The site on this HTH HARE-type domain-containing protein poses a mixed chemical problem. Its helices and loops set acidic and basic side chains among tryptophan, methionine and leucine, so a binder has to cover nonpolar surface without burying charges that lack a partner.

Target sequence: MVKSPEPSIEPGIHSSKVTERINATALELLKKHANGLRWSELVSMIMDSDPAFHPKTVNGCVWKLVEKYPDRVYKPSKGIFRLLEYK

Starting antibody Fv: VH: QVQLVQSGAEVKKPGASVKVSCKASGYTSTKAIVHWVRQAPGQGLEWMGYIYESPGFIKYAPRLQDRVTMTRDTSTSTVYMELSSLRSEDTAVYYCARSELGLPGELYWGQGTTVTVSS VL: DVVMTQSPLSLPVTLGQPASISCKSSQSLQEFEGGNLLNWFQQRPGQSPRRLIYDASNRASGVPDRFSGSGSGTDFTLKISRVEAEDVGVYYCMQEFQAPLTFGQGTRLEIK

The two are predicted to dock like this:
């Protein structure tokens, strides 16, 4: 019996799921670090958490973190991210 | 006053392994990154890798990744670096360096551990 | 790997005079929001290194204000406004922009 081996690539939904996972990881890391994290530390830890994450995607997600979650995330200084609940 | 105290000097033969400890004492956070840096006699500094104490993420220098293992014991604020298959060119002073995550705070260095690899 | 190049490698200085050390990286160390991930370390004879400057221009706690850092992108400078006897040692720049983290070759500062 011959199977058709060509899987389809699901458009858009997988990309959205990757950015959702990255953002969730970022928020969880910030929750565990009440004093906040530097941009470089946050990117490094997200990349270390899943080797399948792409550097450009992670950087883009972190860059937009305050814009996407303005009621949860702020920057106490340049390049530092922190949850508002700790302010 | 936070201090990093490393284990004592080691003399090893080629092909052996060495495990160096680095214990933080004083008031410390478990939210830190610890780097290992070595310095061969008369030479500059070489980064070997880091370990985040929480959640335990590790990155090794590619040149050493097949031979180096870093671990931690958060209950005692101690990190370890093990280097296997030792060669004469691994003779160096090995340093740990620890800083708290977030705003760049104090960066503390251990006193160094001399590892000598000789026949 | 990011290559860090220091100059000069040897720097004899008269007490009380200024000193300047250059560090160049093979690629930009600037993160998205303009921070530069460049550190300066001092290693006195027989001692462990200590951090003097982080993020290119910020003095670490306890570092005298005669030490200052400047620069951005690929070109960085450490300055000592008035060299004191205790400043003898080797100075290293180090990038933390990407792994593997890399140091410059070191600049040996001596009193002449």
């Amino acid at each position: 019996m011959v199977k058709s081996p060509e899987p389809s690539i699901e458009p858009g939904i997988h990309s959205s799921k990757v950015t959702e996972r990255i953002n969730a990881t970022a928020l969880e890391l910030l929750k565990k670090h009440a004093n906040g994290l530097r941009w470089s530390e946050l990117v490094s830890m997200i990349m270390d958490s899943d080797p399948a994450f792409h550097p450009k995607t992670v950087n883009g997600c972190v860059w937009k973190l305050v814009e996407k979650y303005p009621d949860r995330v702020y920057k106490p200084s340049k390049g530092i991210f922190r949850l508002l609940e700790y302010k | 006053q936070v201090q990093l105290v490393q284990s004592g000097a080691e003399v090893k033969k080629p092909g052996a392994s060495v495990k160096v400890s680095c214990k933080a004492s004083g008031y410390t956070s478990t939210k830190a990154i610890v780097h290992w840096v070595r310095q061969a006699p008369g030479q500059g500094l070489e980064w070997m890798g880091y370990i985040y104490e929480s959640p335990g993420f590790i990155k090794y220098a590619p040149r050493l990744q097949d031979r180096v293992t870093m671990t931690r014991d958060t209950s005692t604020s101690t990190v370890y670096m093990e280097l296997s298959s030792l060669r004469s060119e691994d003779t160096a002073v090995y340093y740990c360096a620890r800083s708290e995550l977030g705003l760049p705070g104090e960066l503390y260095w251990g006193q160094g551990t001399t590892v000598t690899v000789s026949s | 790997d990011v290559v860090m190049t220091q100059s000069p490698l040897s720097l004899p200085v008269t007490l009380g005079q200024p000193a300047s050390i250059s560090c160049k990286s093979s690629q930009s160390l600037q993160e998205f929001e303009g921070g530069n991930l460049l550190n300066w370390f001092q290693q006195r004879p027989g001692q462990s290194p200590r951090r003097l400057i982080y993020d290119a221009s910020n003095r670490a706690s306890g570092v005298p204000d005669r030490f200052s850092g400047s620069g951005s992108g690929t070109d960085f400078t450490l300055k000592i406004s008035r060299v004191e006897a205790e400043d003898v040692g080797v100075y290293y720049c180090m990038q933390e922009f990407q792994a593997p983290l890399t140091f410059g070759q070191g600049t040996r500062l001596e009193i002449k």

HC and LC denote the antibody's heavy and light chains, and numbering is sequential along each chain shown. All structures and outcomes are computed rather than measured, with binding predicted from a model's assessment of the interface. Each variant is compared with the parent sequence, the best design up to that point.

## Variant 1: HC P55V

HC Pro55, in CDR-H2, only grazes target Met45. With valine in its place the design ranks better, and P55V enters the parent sequence. Val55 rests against target Lys32, while neighbouring HC Ser54 gains a hydrogen bond and packing with target His33. Removing the proline ring may let the loop settle against this edge of the site.

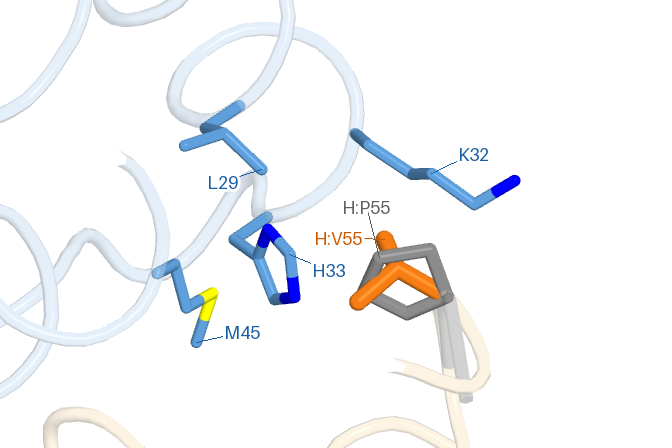
HC P55V near target Leu29, Lys32, His33 and Met45, with the old side chain gray, the new one orange and target residues blue. Each close-up shows one of several predicted models, with close polar atoms joined by dashes; the description keeps to bonds found in a majority of the models.

## Variant 2: HC K59Y

This swap puts tyrosine at HC Lys59, which forms a salt bridge with target Asp48 in the starting design but touches it only lightly in the parent sequence. The modelled interaction gets much weaker. No reliable pose emerges, although losing a positive charge near the aspartate is a plausible cause.

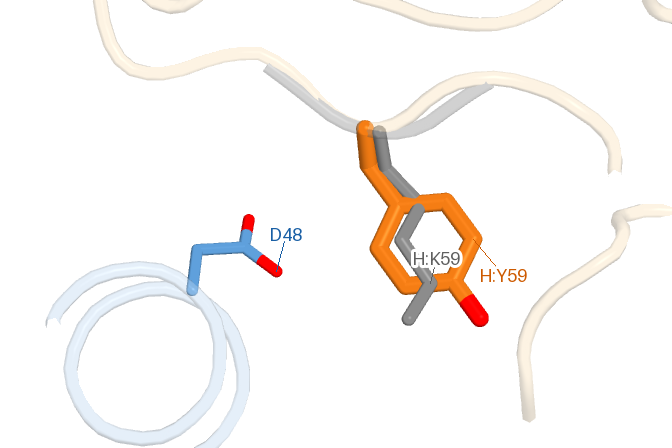
HC K59Y laid onto the parent pose, beside target Asp48.

## Variant 3: HC F57Y

F57Y adds a hydroxyl to HC Phe57, whose ring lies against target Met45, Asp48 and Ser49. The variant ranks far worse. Tyrosine keeps the same partners, and HC Ser54 loses its packing on target His33. These contacts hardly explain so large a drop; the hydroxyl may be costly to bury.

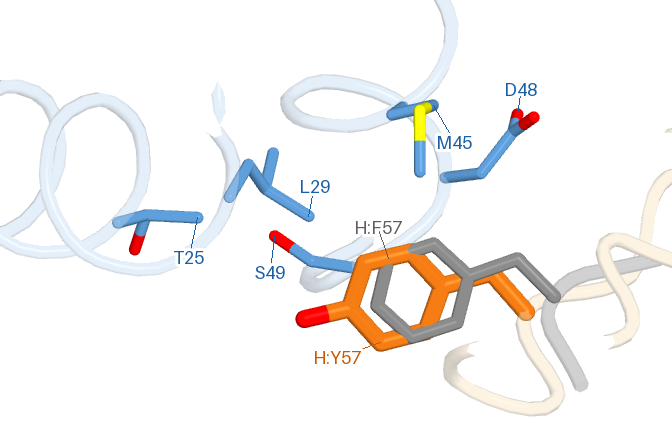
HC F57Y with target Thr25, Leu29, Met45, Asp48 and Ser49.

## Variant 4: HC S54Q

Glutamine replaces HC Ser54, which hydrogen-bonds to target His33 and sits against it. The swap is predicted to weaken binding sharply, and the model cannot place the antibody with confidence. Glutamine is also polar, but may be too long to reproduce serine's close approach.

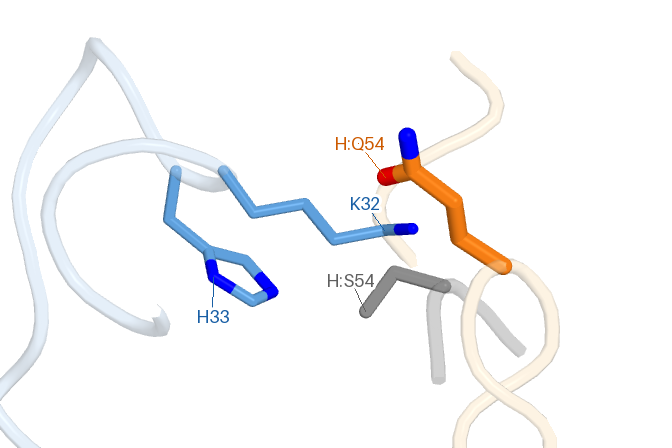
HC S54Q on the parent pose, with target Lys32 and His33.

## Variant 5: LC D55Y

LC Asp55, in CDR-L2, forms a salt bridge with target Arg38. Changing it to tyrosine is predicted to be highly damaging. The resulting pose is uncertain, but a neutral ring cannot replace the charge pairing, which probably contributes to the loss.

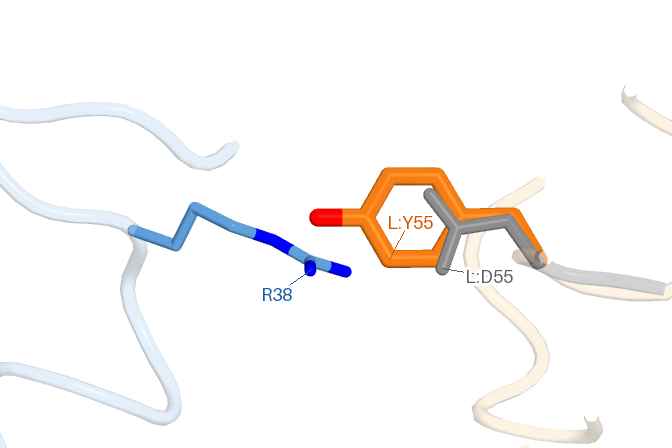
LC D55Y on the parent pose, next to target Arg38.

## Variant 6: LC E31W

Tryptophan takes the place of LC Glu31, a CDR-L1 residue that brushes target Trp39 and Ser40. By the model, this variant is far less likely to bind, and it has no dependable pose. Glutamate's charge or shape may matter more than its light contacts suggest.

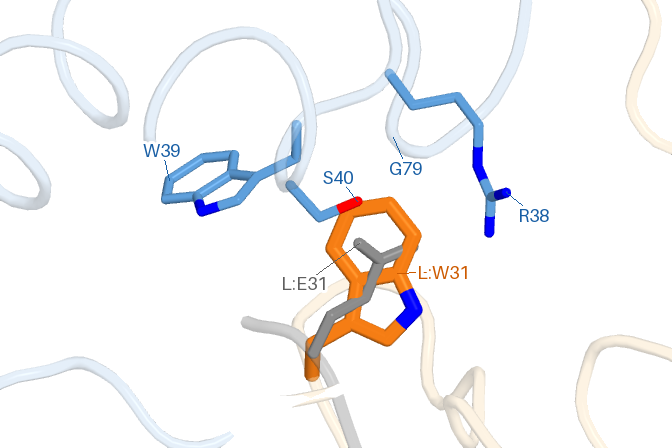
LC E31W on the parent pose, with target Arg38, Trp39, Ser40 and Gly79.

## Variant 7: HC F57Y/LC F32A

The tyrosine swap at HC Phe57, over target Met45, Asp48 and Ser49, is combined with alanine at LC Phe32, which contacts target Pro7, Trp39 and Trp63. The pair ranks far worse and yields no trustworthy pose. Alanine presumably gives up aromatic packing, but F57Y alone is already very damaging in the model, so the cost of F32A cannot be separated.

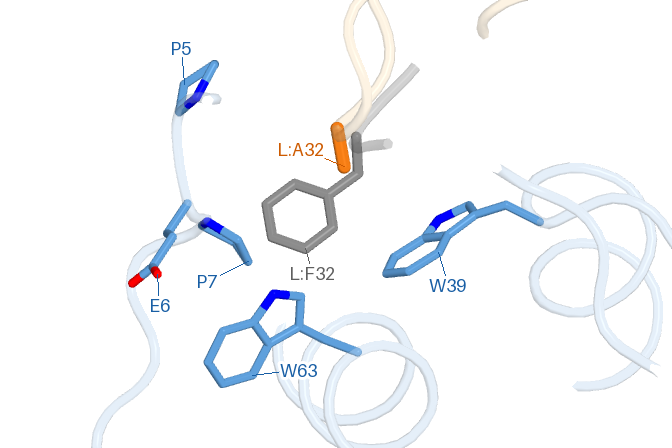
LC F32A on the parent pose, near target Pro7, Trp39 and Trp63.

## Variant 8: LC G35I

LC Gly35, in CDR-L1, has no consistent target contact and here becomes isoleucine. The modelled interaction gets much stronger, and G35I joins P55V in the parent sequence.

Ile35 lies against target Lys78. Nearby, LC Phe32 gains packing with target Phe81, LC Glu33 with target Lys75, and LC Leu37 with target Trp39. LC Glu33 leaves that tryptophan, and HC Tyr50 loses its hydrogen bond to target Ser44. Lysine has a long hydrocarbon stem beneath its charge, and covering it with isoleucine may seat the whole loop more closely.

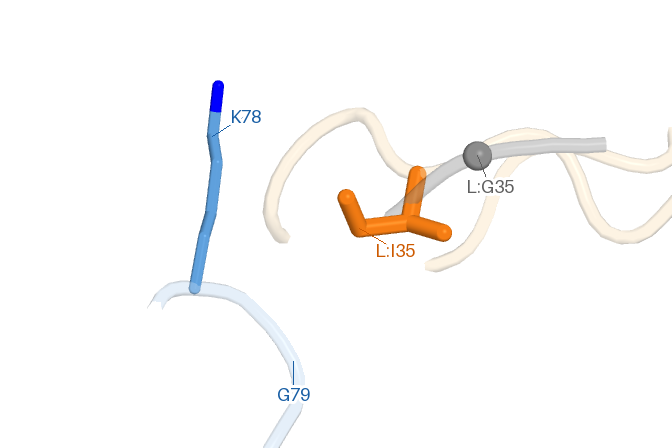
LC G35I with target Lys78 and Gly79.

## Variant 9: HC L101F

HC Leu101, in CDR-H3, touches target Leu37, Glu41 and Met45. Phenylalanine here is predicted to weaken binding greatly. The ring keeps those partners and reaches target His33, while HC Ile33 meets target Glu41. HC Tyr50 trades its contacts with target Asp48 for a hydrogen bond to target Ser44, and LC Phe32 loses target Phe81. The larger side chain may shift the antibody at the expense of better contacts elsewhere.

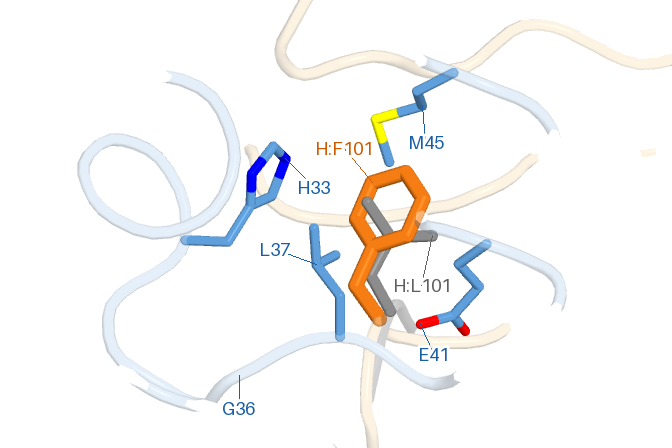
HC L101F among target His33, Gly36, Leu37 and Glu41.

## Variant 10: HC E53L/L103T

Leucine replaces HC Glu53 and threonine replaces HC Leu103, neither of which contacts the target steadily. The variant ranks better, and both swaps are carried forward. Leu53 still has no stable partner, Thr103 just reaches target Arg38, and HC Leu101 loses contact with target Met45. These changes do not explain the gain, and neither swap can be credited alone.

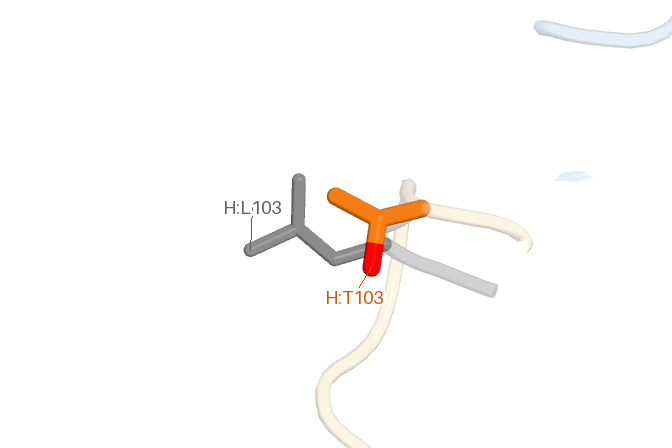
HC L103T, with no target residue close enough to be drawn.

## Variant 11: HC G102E

HC Gly102 hydrogen-bonds through its backbone to target Glu41. Glutamate at this position makes the modelled interaction far weaker and leaves the pose unresolved. A side chain may crowd the backbone's approach, and an acidic one could also repel target Glu41.

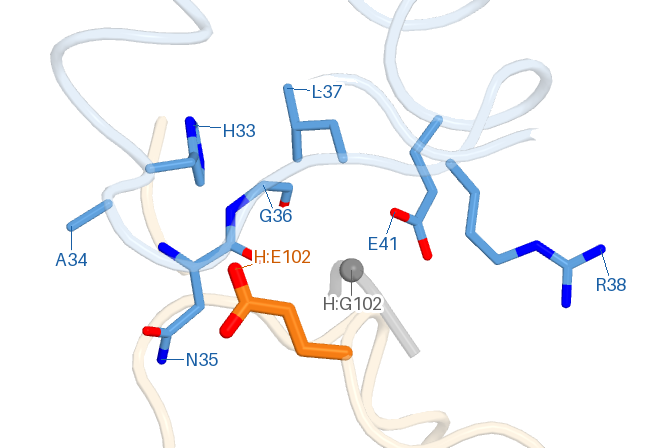
HC G102E on the parent pose, near target Gly36, Leu37, Arg38 and Glu41.

## Variant 12: HC G102S/LC E31S

Serine replaces both HC Gly102, the backbone partner of target Glu41, and LC Glu31, which now rests on target Trp39. The combination is predicted to be severely damaging, with no well-defined pose. Even a small side chain may be too much at HC 102, but either swap could be responsible.

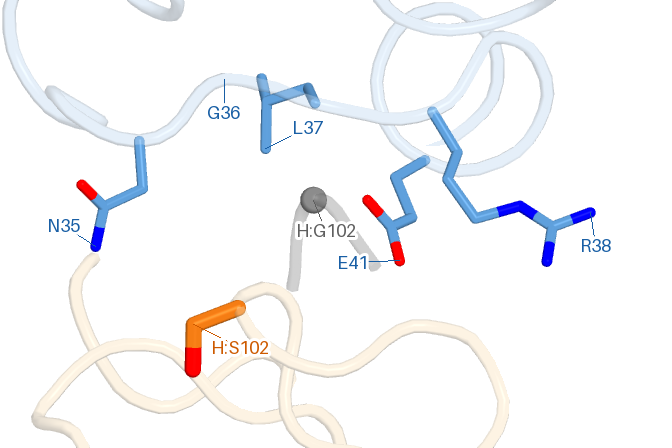
HC G102S on the parent pose, near target Asn35, Gly36, Leu37, Arg38 and Glu41.

## Variant 13: LC E31I

LC Glu31, against target Trp39, is exchanged for the branched, nonpolar isoleucine. This design ranks far worse. The antibody adopts a different pose, in which Ile31 meets target His14, suggesting that hydrophobicity cannot substitute for glutamate in the original arrangement.

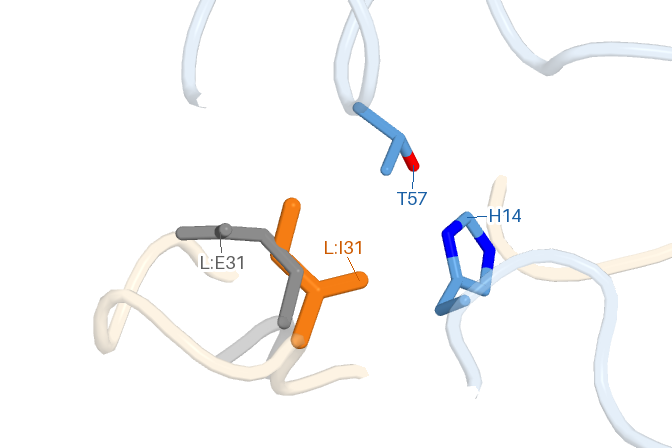
LC E31I with target His14 and Thr57, the parent antibody laid onto the new pose.

## Variant 14: LC E31Y

Tyrosine is next to replace LC Glu31 beside target Trp39. The model finds binding much less likely and settles on no clear pose. Together with the tryptophan and isoleucine results, this suggests a need for glutamate's charge or flexibility, though the contacts do not show which.

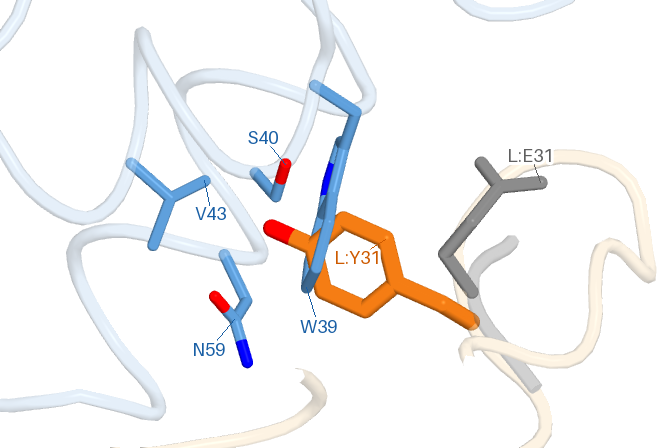
LC E31Y on the parent pose, with target Trp39, Ser40, Val43 and Asn59.

## Variant 15: HC Y52L

HC Tyr52 lies against target Glu41 and Met45 and hydrogen-bonds to target Ser44. A swap to leucine is predicted to weaken binding substantially, and no reliable pose results. Leucine lacks both the flat ring and the hydroxyl, and either loss could matter.

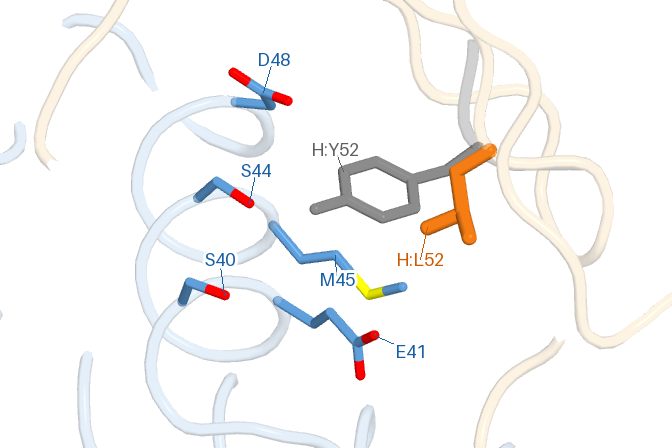
HC Y52L on the parent pose, near target Glu41, Ser44 and Met45.

## The final design and what the predictions favor

The best design is variant 10, carrying HC E53L/P55V/L103T and LC G35I. It ranks far better than the start, and its interface is predicted with confidence.

Final sequence: VH: QVQLVQSGAEVKKPGASVKVSCKASGYTSTKAIVHWVRQAPGQGLEWMGYIYLSVGFIKYAPRLQDRVTMTRDTSTSTVYMELSSLRSEDTAVYYCARSELGTPGELYWGQGTTVTVSS VL: DVVMTQSPLSLPVTLGQPASISCKSSQSLQEFEGINLLNWFQQRPGQSPRRLIYDASNRASGVPDRFSGSGSGTDFTLKISRVEAEDVGVYYCMQEFQAPLTFGQGTRLEIK

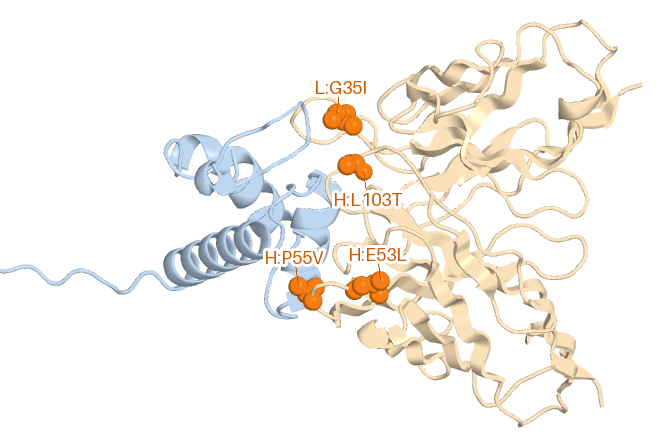
The final complex, with the target pale blue, the antibody pale orange and side chains that differ from the start as orange spheres.

The predictions favor complementary charges: HC Lys59 for target Asp48, LC Asp55 for target Arg38, and LC Glu33 for target Lys75. Aromatic residues supply much of the packing. HC Tyr50, Tyr52 and Phe57 cover the target helix from Glu41 to Ser49, with both tyrosines adding hydrogen bonds, while LC Phe32 and Phe97 meet target Trp39.

Branched nonpolar side chains are favored beside target lysines, with HC Val55 on Lys32 and LC Ile35 on Lys78. Close approaches appear to suit small residues, namely HC Ser54 at target His33 and HC Gly102 at target Glu41. Glutamate remains preferred at LC 31.

The predictions argue against removing paired charges, enlarging HC 54, 101 or 102, or trading HC Tyr52 for leucine. Even an added hydroxyl on HC Phe57 is disfavored. In this series, the predicted gains come from positions that had little or no target contact, with the established contact residues left in place.